# Mutating a minibinder against an amino acid ABC transporter substrate-binding protein

The starting design is a helical minibinder of 91 residues that lays its third helix against the target, an amino acid ABC transporter substrate-binding protein from Pseudomonadota.

Target: MTAMPNARNTGFTRRLALAAFALGLAVAPAAADTLADVAARHKLVVGVEAGGTGAIISQQPDGKIVGLDAELSDYVAKKLGVELEMVPTAWPGIIPALLSSRFDLILSGMTATKARAEKVAFSVPYGDASLVAAAMTANAAMTSAADLPGKTIGVLLGTNTHEFAKKYGATLEAAGKKGLTIKTYDDIPAMLVEMANGNIDALMLPAPIIGGYLAKRPGQFRLIDGLGDKSWFAAAVRKDDPTLLAAVNAALDAAKADGTLAALQTKWLGKPTEGIPAVLDLK

Starting design: SELSDEEVEEISEEILEILSEIFAEKGLSYEEKEEKFVEEIKKNFKVTEEKAKKIFKGYVRYIADRLFYNPKSEEEFLKWLKIALRKIIEQ

Structure prediction before any mutation:
């Protein structure tokens, strides 16, 4: 708006100063940023463990991935204005694959733990991850936690449940009881078949994950709870991705505020999850 | 040269028989069951180890669905499993 009073030398000097400034900015390297990469590719890539038939996440025979976390991942991608790609990955390798950038985040019923938080950054919590054991109803020797000493327990390799079972067994031994024999599996169907065949006495999983199997065949399992403290599901990103983490948190908070999370929990788990804290407190 | 629906059905039933025999064998760990199954499938169907492991996991999931899932859901899963099986064998 205001014209410069001396255009003769000012115009030439300004063009040189602006060109030098613009050239200096043009040669500076752009900072690497996963959120910027997501926007540029128009795609959010999410690592998932989808080998079971649970309500949280599973892969159908045609390869389609479904469940609460699949629809929640789609919601997050839409909030970022991008498309979704889900990459099935076996649980033992899922954190290493995140760290090697095979995907941008994990959103797959992952329990947030202090040990995992040493390697990844967790989002705000979005679901209940409390652990239960499950036994065949026909197995009369497995009715409560008091029956666990000396038993064979199935767990998914590399999960927080695997670590919990090891600690639980050690606690039993410290109390003068028989510990646990722990057998590891790569997927939930393997554990279910082995339990039905009597090769494990029980399996351990987060309660919502086993709940999908209970809903299809009531009376097949007996749940054994009271095993440990409350735990929470959260999405995981690399620690050097704070802008992506902030965007994921904003999307998850939006899902909580607009009722989408509660609706997804009702659809897949039968009721909304109550008492989800606003932030994680990992000790 | 493409497999008929009846041929895929016969192969699927043969896979279930192999799996049933291996799971009935006493003293095998789960890993040993998988290894034994993979050896049989590679021999009988000339597929890679990776593909034989996919067949193993798919059929173990089918059995788990049969034991713990809605019967209609298990029937639908088996249909899709046969579609995947056809692709694996015909490659």
């Amino acid at each position: 708006m205001t014209a410069m009073p001396n255009a003769r030398n000012t115009g030439f000097t300004r063009r040189l100063a602006l060109a030098a400034f613009a050239l200096g900015l043009a040669v500076a390297p752009a900072a690497a940023d996963t959120l910027a990469d997501v926007a540029a590719r128009h795609k959010l890539v999410v690592g998932v463990e989808a080998g079971g038939t649970g309500a949280i996440i599973s892969q159908q025979p045609d390869g389609k991935i479904v469940g609460l976390d699949a629809e929640l991942s789609d919601y997050v991608a839409k909030k970022l204005g991008v498309e979704l790609e889900m990459v099935p990955t076996a649980w033992p390798g899922i954190i290493p694959a995140l760290l090697s950038s095979r995907f941008d985040l994990i959103l797959s019923g992952m329990t947030a733990t202090k040990a995992r938080a040493e390697k990844v950054a967790f989002s705000v919590p979005y679901g209940d991850a409390s652990l239960v054991a499950a036994a065949m109803t026909a197995n009369a020797a497995m009715t409560s936690a008091a029956d666990l000493p000396g038993k064979t327990i199935g767990v998914l390799l590399g999960t927080n449940t695997h670590e919990f079972a090891k600690k639980y067994g050690a606690t039993l031994e410290a109390a003068g009881k028989k510990g646990l024999t722990i057998k590891t599996y790569d997927d939930i169907p393997a554990m279910l078949v082995e339990m039905a065949n009597g090769n494990i006495d029980a399996l351990m999983l987060p309660a919502p994950i086993i709940g999908g199997y209970l809903a299809k065949r009531p009376g097949q399992f007996r749940l054994i709870d009271g095993l440990g403290d409350k735990s929470w599901f959260a999405a995981a990103v690399r620690k050097d991705d704070p802008t992506l983490l902030a965007a994921v948190n904003a999307a998850l908070d939006a899902a909580k505020a607009d009722g989408t999370l509660a609706a997804l929990q009702t659809k897949w788990l039968g009721k909304p999850t109550e008492g989800i804290p606003a932030v994680l407190d990992l000790k | 040269s493409e497999l008929s629906d009846e041929e895929v059905e016969e192969i699927s039933e043969e896979i279930l028989e192999i799996l049933s025999e291996i799971f009935a064998e006493k003293g095998l760990s789960y890993e040993e069951k998988e290894e034994k199954f993979v050896e049989e499938i590679k021999k009988n169907f000339k597929v890679t180890e990776e593909k034989a492991k996919k067949i193993f996991k798919g059929y173990v999931r089918y059995i788990a669905d049969r034991l713990f899932y809605n019967p209609k859901s298990e029937e639908e899963f088996l249909k899709w499993l046969k579609i995947a099986l056809r692709k694996i064998i015909e490659q």

Along helix 3, binder Val60, Ile63, Ala64 and Phe68 cover a hydrophobic target patch that includes Pro189, Leu192, Val193 and Phe221. On one flank, binder Lys33 forms a salt bridge with target Glu194. On the other, helix 4 rests on target Pro61 and Asp62.

All structures are computed, and each outcome comes from comparing predicted interfaces, with nothing measured. Each mutant is built from and compared with the best design so far, called the working design.

## F23R/Y30K

Binder Phe23 touches target Val193, and binder Tyr30 lies against target Tyr185, Ala190 and Glu194. The mutant ranks far lower and has no reliable pose. Charged side chains probably cover this partly nonpolar surface less well than aromatic rings.

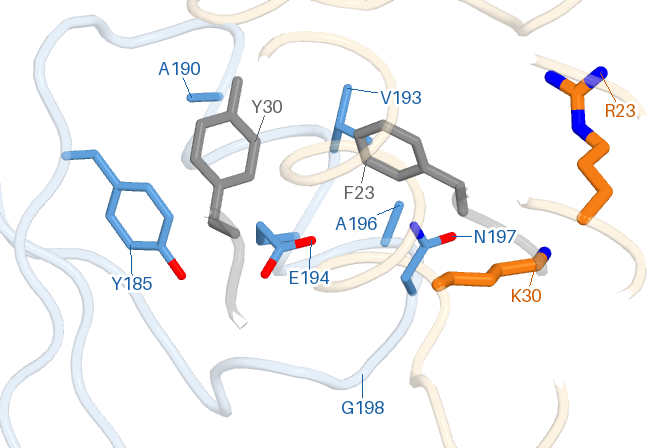
F23R/Y30K overlaid on the earlier pose, with old side chains gray, new ones orange, and target residues including Tyr185, Val193 and Glu194 blue. Only one of the repeated predictions is pictured each time, with dashes for its possible hydrogen bonds; the text counts only contacts that most of the models share.

## V60L/E74R

Binder Val60 sits on target Pro189, while binder Glu74 grazes target Arg217. The pair is predicted to destabilize the complex greatly. Docking becomes uncertain, perhaps because leucine is too long for the space over the proline.

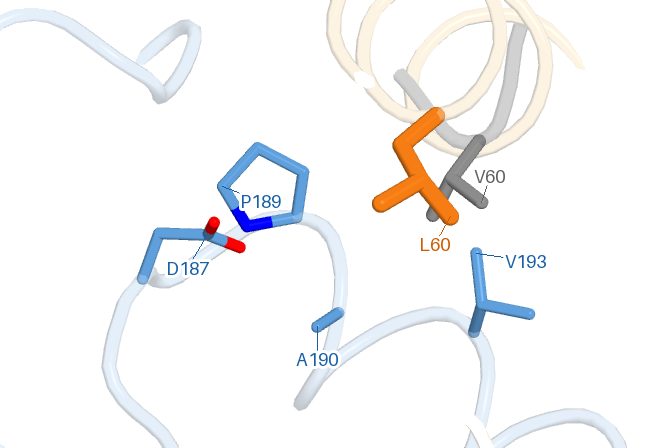
V60L beside target Asp187, Pro189, Ala190 and Val193.

## K57H/A64Y

Binder Lys57 brushes target Asp186 and Asp187, and binder Ala64 nestles against target Pro189 and Leu192. This mutant ranks much lower, with no dependable placement. A tyrosine ring may not fit where a methyl group sits.

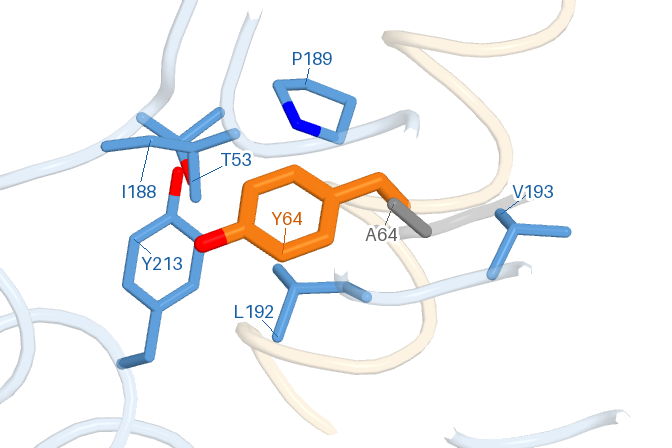
A64Y overlaid on the earlier pose, near target Pro189, Leu192 and Tyr213.

## A64V/F77Y

Binder Ala64 changes again, along with Phe77, which touches target Pro61. The result ranks far lower and cannot be placed with confidence. Even valine may crowd position 64, although the added hydroxyl at 77 could also be responsible.

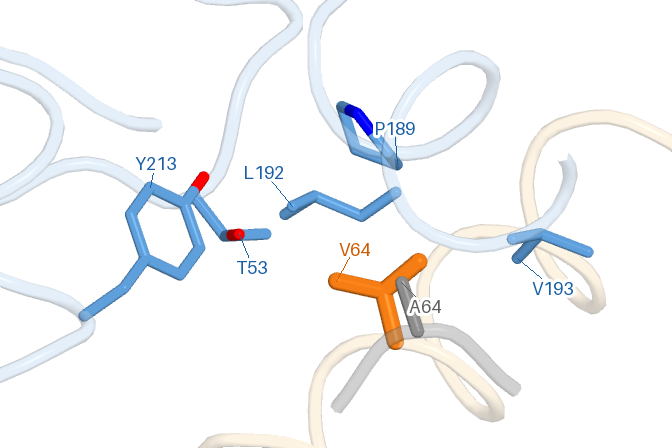
A64V with target Pro189, Leu192 and Val193.

## F68V/L81F

Binder Phe68 contacts target Met136, Leu192, Ala196, Gln220 and Phe221, while binder Leu81 just reaches target Pro61. The mutant ranks lower, so the starting design remains the working design. The pose is uncertain, and valine is plausibly too short to span the ring's patch.

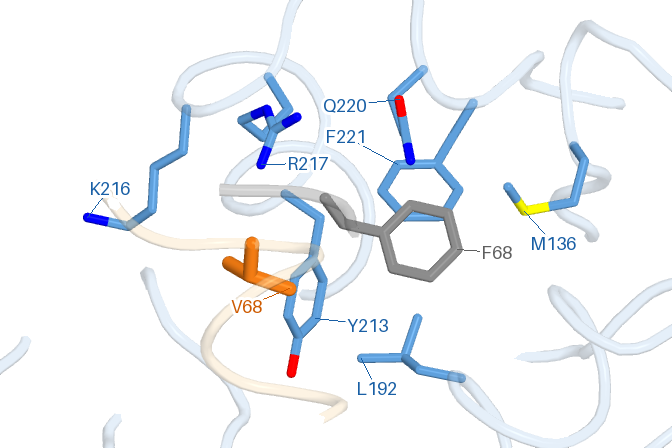
F68V among target Met136, Leu192, Gln220 and Phe221.

## E31Q/Y69N

Binder Glu31 has no consistent target contact. Binder Tyr69 leans on target Lys216 and makes a backbone hydrogen bond to target Arg217. Together the mutations are predicted to stabilize the complex greatly, and this becomes the working design.

Asn69 keeps the same contacts, and Gln31 only skims target Thr184, so contacts do not explain the gain. Removing a negative charge near the target's acidic Asp186 region may help.

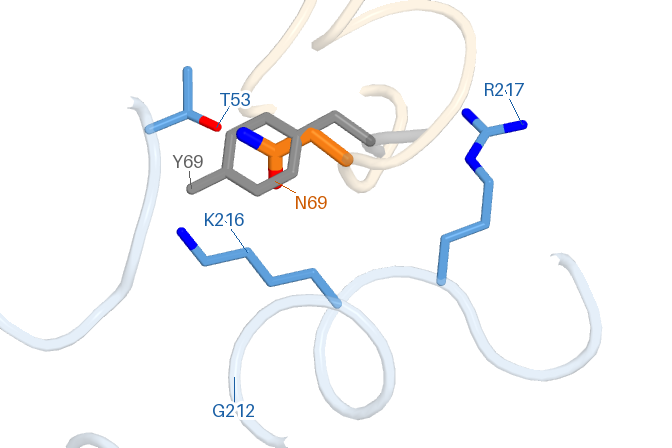
Y69N near target Thr53, Gly212, Lys216 and Arg217.

## N69Y/K87R

Binder Asn69, beside target Lys216 and Arg217, reverts to tyrosine, and binder Lys87, with no lasting target contact, becomes arginine. The mutant ranks far higher and takes over as the working design, retaining Gln31.

Arg87 reaches target Asp62 and Gly63, while Tyr69 now meets target Gly54, Ala55, Tyr213 and Lys216. Binder Arg61 gains contact with target Gly51, and binder Tyr62 with target Gln59 and Pro61, though some hydrophobic contacts along helix 3 disappear. Arginine's longer reach toward an acidic loop may favor this new seating, but neither mutation is tested alone.

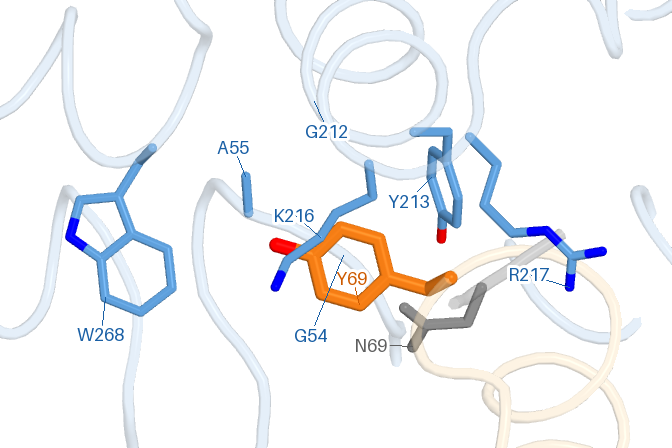
N69Y with target Gly54, Ala55, Tyr213 and Lys216.

## Y62L/F68W

Binder Tyr62 hydrogen-bonds to the backbone of target Gln59 and Gln60. Binder Phe68 now sits among target Leu192, Val193, Ala196, Tyr213 and Phe221, with a backbone hydrogen bond to Gln220. A large destabilization of the complex is predicted.

Trp68 still covers the patch and Leu62 touches target Pro61, but the hydrogen bonds at both positions vanish. A bigger ring apparently cannot make up for them.

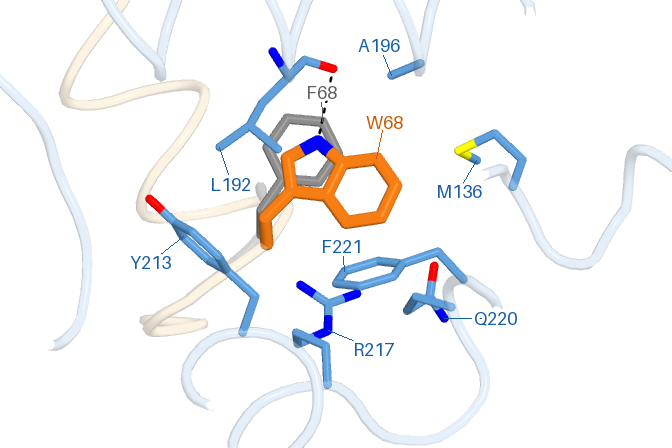
F68W among target Met136, Leu192, Tyr213 and Phe221.

## F23Y/F68N

Binder Phe23 and Phe68 both touch target Val193 in the hydrophobic patch. Their replacement ranks far lower and leaves no trustworthy pose. Both mutations bring polar groups to a nonpolar surface, where shedding water is probably costly.

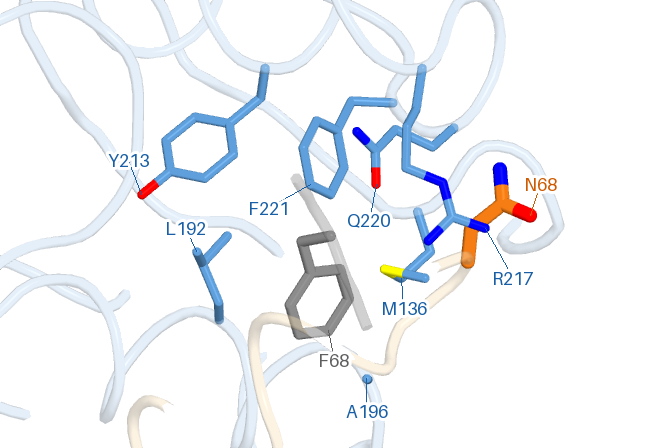
F68N overlaid on the earlier pose, near target Leu192, Tyr213 and Phe221.

## R66W/F68M

Binder Arg66 makes a backbone hydrogen bond to target Arg217, next to the patch under binder Phe68. The mutations are predicted to destabilize the complex strongly.

Trp66 only grazes target Arg217. Met68 keeps target Leu192, Tyr213 and Phe221 but loses Val193, Ala196 and the bond to Gln220. Binder Tyr62 also loses its bond to target Gln59, suggesting that helix 3 shifts.

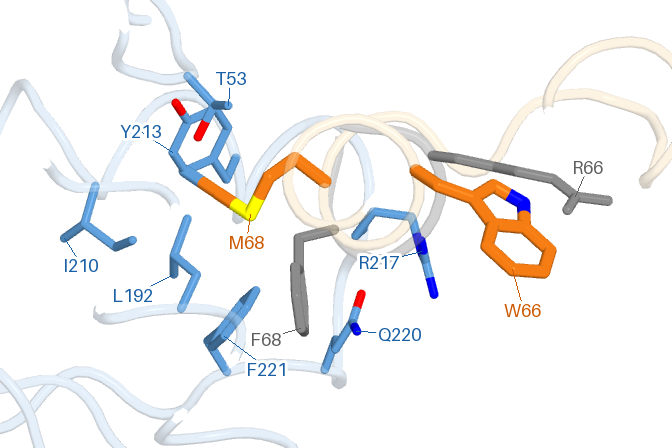
R66W/F68M with target Leu192, Tyr213, Arg217 and Phe221.

## P71E/W80V

Binder Pro71, in a loop, lightly touches target Arg217, and binder Trp80 rests on target Pro61. The mutant ranks about the same and is not carried forward.

Glu71 forms a salt bridge with target Arg217, and Val80 still reaches the proline. The exposed salt bridge may add little, or it may offset the cost of a smaller residue at 80.

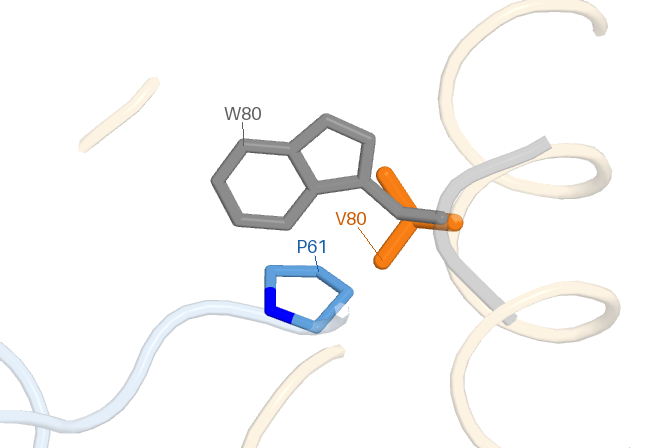
W80V beside target Pro61.

## R61S/Y62E

Binder Arg61 hydrogen-bonds to the target backbone at Ala50, Gly52 and Gln59, as binder Tyr62 does at Gln59 and Gln60. This pair ranks much lower.

Ser61 keeps only target Pro189, and Glu62 only target Pro61. The lost hydrogen bonds are the likely cause: serine lacks arginine's reach, and glutamate lacks tyrosine's ring and donor hydroxyl.

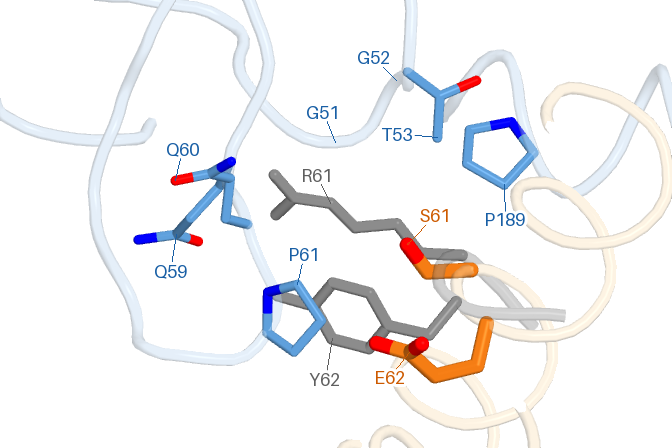
R61S/Y62E with target Gly52, Gln59, Gln60, Pro61 and Pro189.

## R61L/F68H

Binder Arg61 holds the target backbone while binder Phe68 covers the hydrophobic patch. The prediction is a greatly destabilized complex with no settled pose. Leucine's side chain cannot donate hydrogen bonds, and histidine is more polar than phenylalanine, so both sites probably suffer.

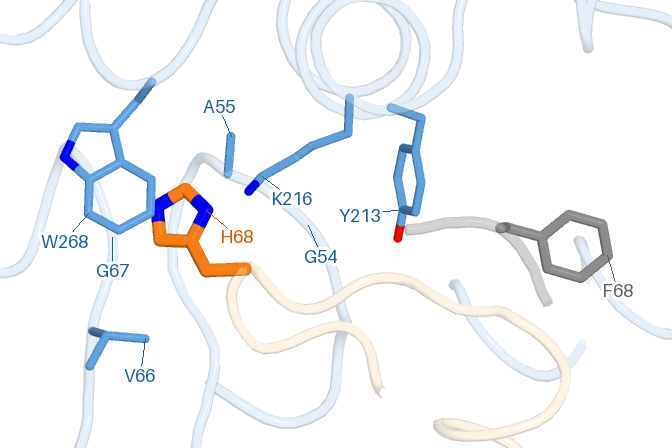
F68H overlaid on the earlier pose, with target Gly54, Ala55, Tyr213 and Lys216.

## Y62V/F68T

Binder Tyr62 lies along target Gln59 to Pro61, and binder Phe68 spans the patch around target Leu192. With both rings replaced, the design ranks far lower.

Val62 retains only target Pro61, and Thr68 only target Tyr213. These short, branched side chains likely reach too little surface, and they generally suit helices less well.

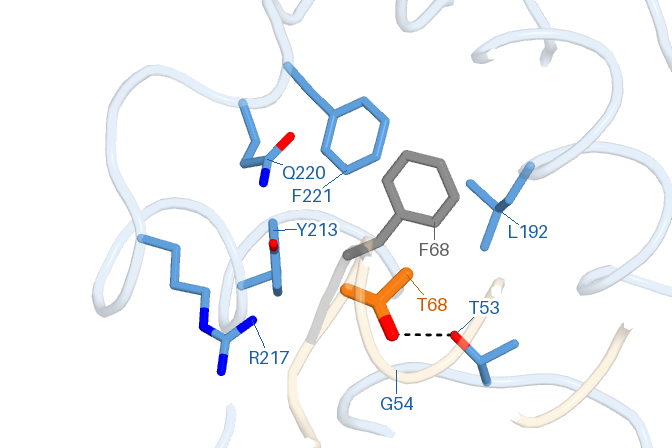
F68T near target Leu192, Tyr213, Arg217 and Phe221.

## R66M/F68L

Binder Arg66 bonds through its backbone to target Arg217, and binder Phe68 meets the rings of target Tyr213 and Phe221. The complex is predicted to be much less stable, and its geometry is unresolved. Hydrophobicity alone may not replace a flat ring, though losing Arg66 could matter too.

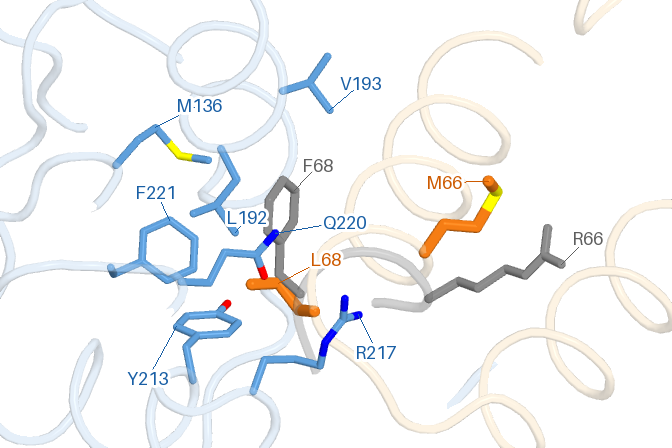
R66M/F68L with target Leu192, Tyr213, Arg217 and Phe221.

## K57R/W80L

In the working design, Lys57 forms a salt bridge with target Asp186, and Trp80 touches target Pro61. The mutant ranks far lower.

Neither new residue keeps a steady contact, and binder Arg87 loses target Asp62. Since valine is tolerated at 80 alongside P71E, the lost salt bridge is a plausible cause, but leucine's role remains open.

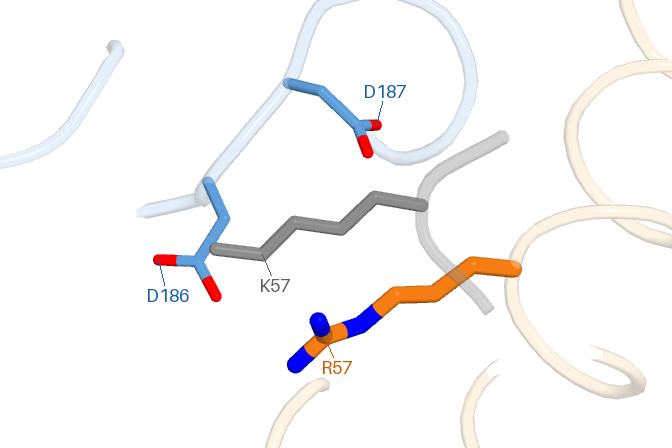
K57R beside target Asp186 and Asp187.

## F68S/W80M

Binder Phe68 occupies the hydrophobic patch, and binder Trp80 covers target Pro61. These mutations are predicted to destabilize the complex severely, and no convincing pose emerges. Small, polar serine probably leaves the patch bare, while methionine's share is unknown.

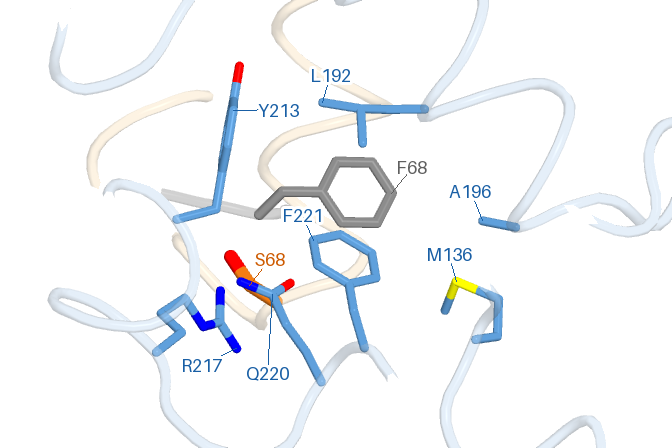
F68S overlaid on the earlier pose, near target Leu192, Ala196, Tyr213 and Phe221.

## The final design and what the target wants

The best design comes from the N69Y/K87R mutant. It ranks far higher than the start and has a confidently predicted interface, yet differs only by E31Q/K87R, because position 69 is tyrosine again.

Final design: SELSDEEVEEISEEILEILSEIFAEKGLSYQEKEEKFVEEIKKNFKVTEEKAKKIFKGYVRYIADRLFYNPKSEEEFLKWLKIALRRIIEQ

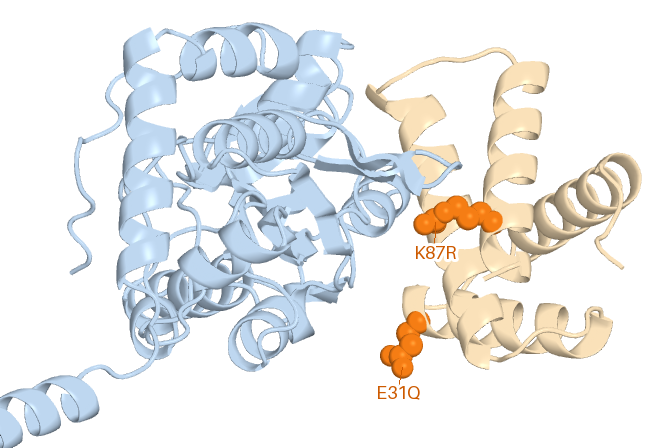
The final complex, with the target pale blue, the binder pale orange and the E31Q/K87R side chains as orange spheres.

The predictions favor an interface carried by binder helix 3. Arg61 and Tyr62 supply long hydrogen-bond donors for the target backbone, Phe68 lays an aromatic ring on the hydrophobic patch, and compact Val60 and Ala64 fit over target Pro189. Lysine at 57 pairs with target Asp186, while position 69 appears in improved designs as both asparagine and tyrosine.

On the binder's flanks, the predictions favor aromatic Phe23 and Tyr30, a nonpolar contact from position 80 to target Pro61, and neutral Gln31 combined with Arg87.

They disfavor extra bulk at 60 and 64, positive charges at 23 and 30, and side chains at 61 and 62 that cannot bond to the target backbone. Every mutant replacing Phe68 ranks lower, making it the most consistent residue to keep. Because all mutations come in pairs, each preference at a single position remains an inference.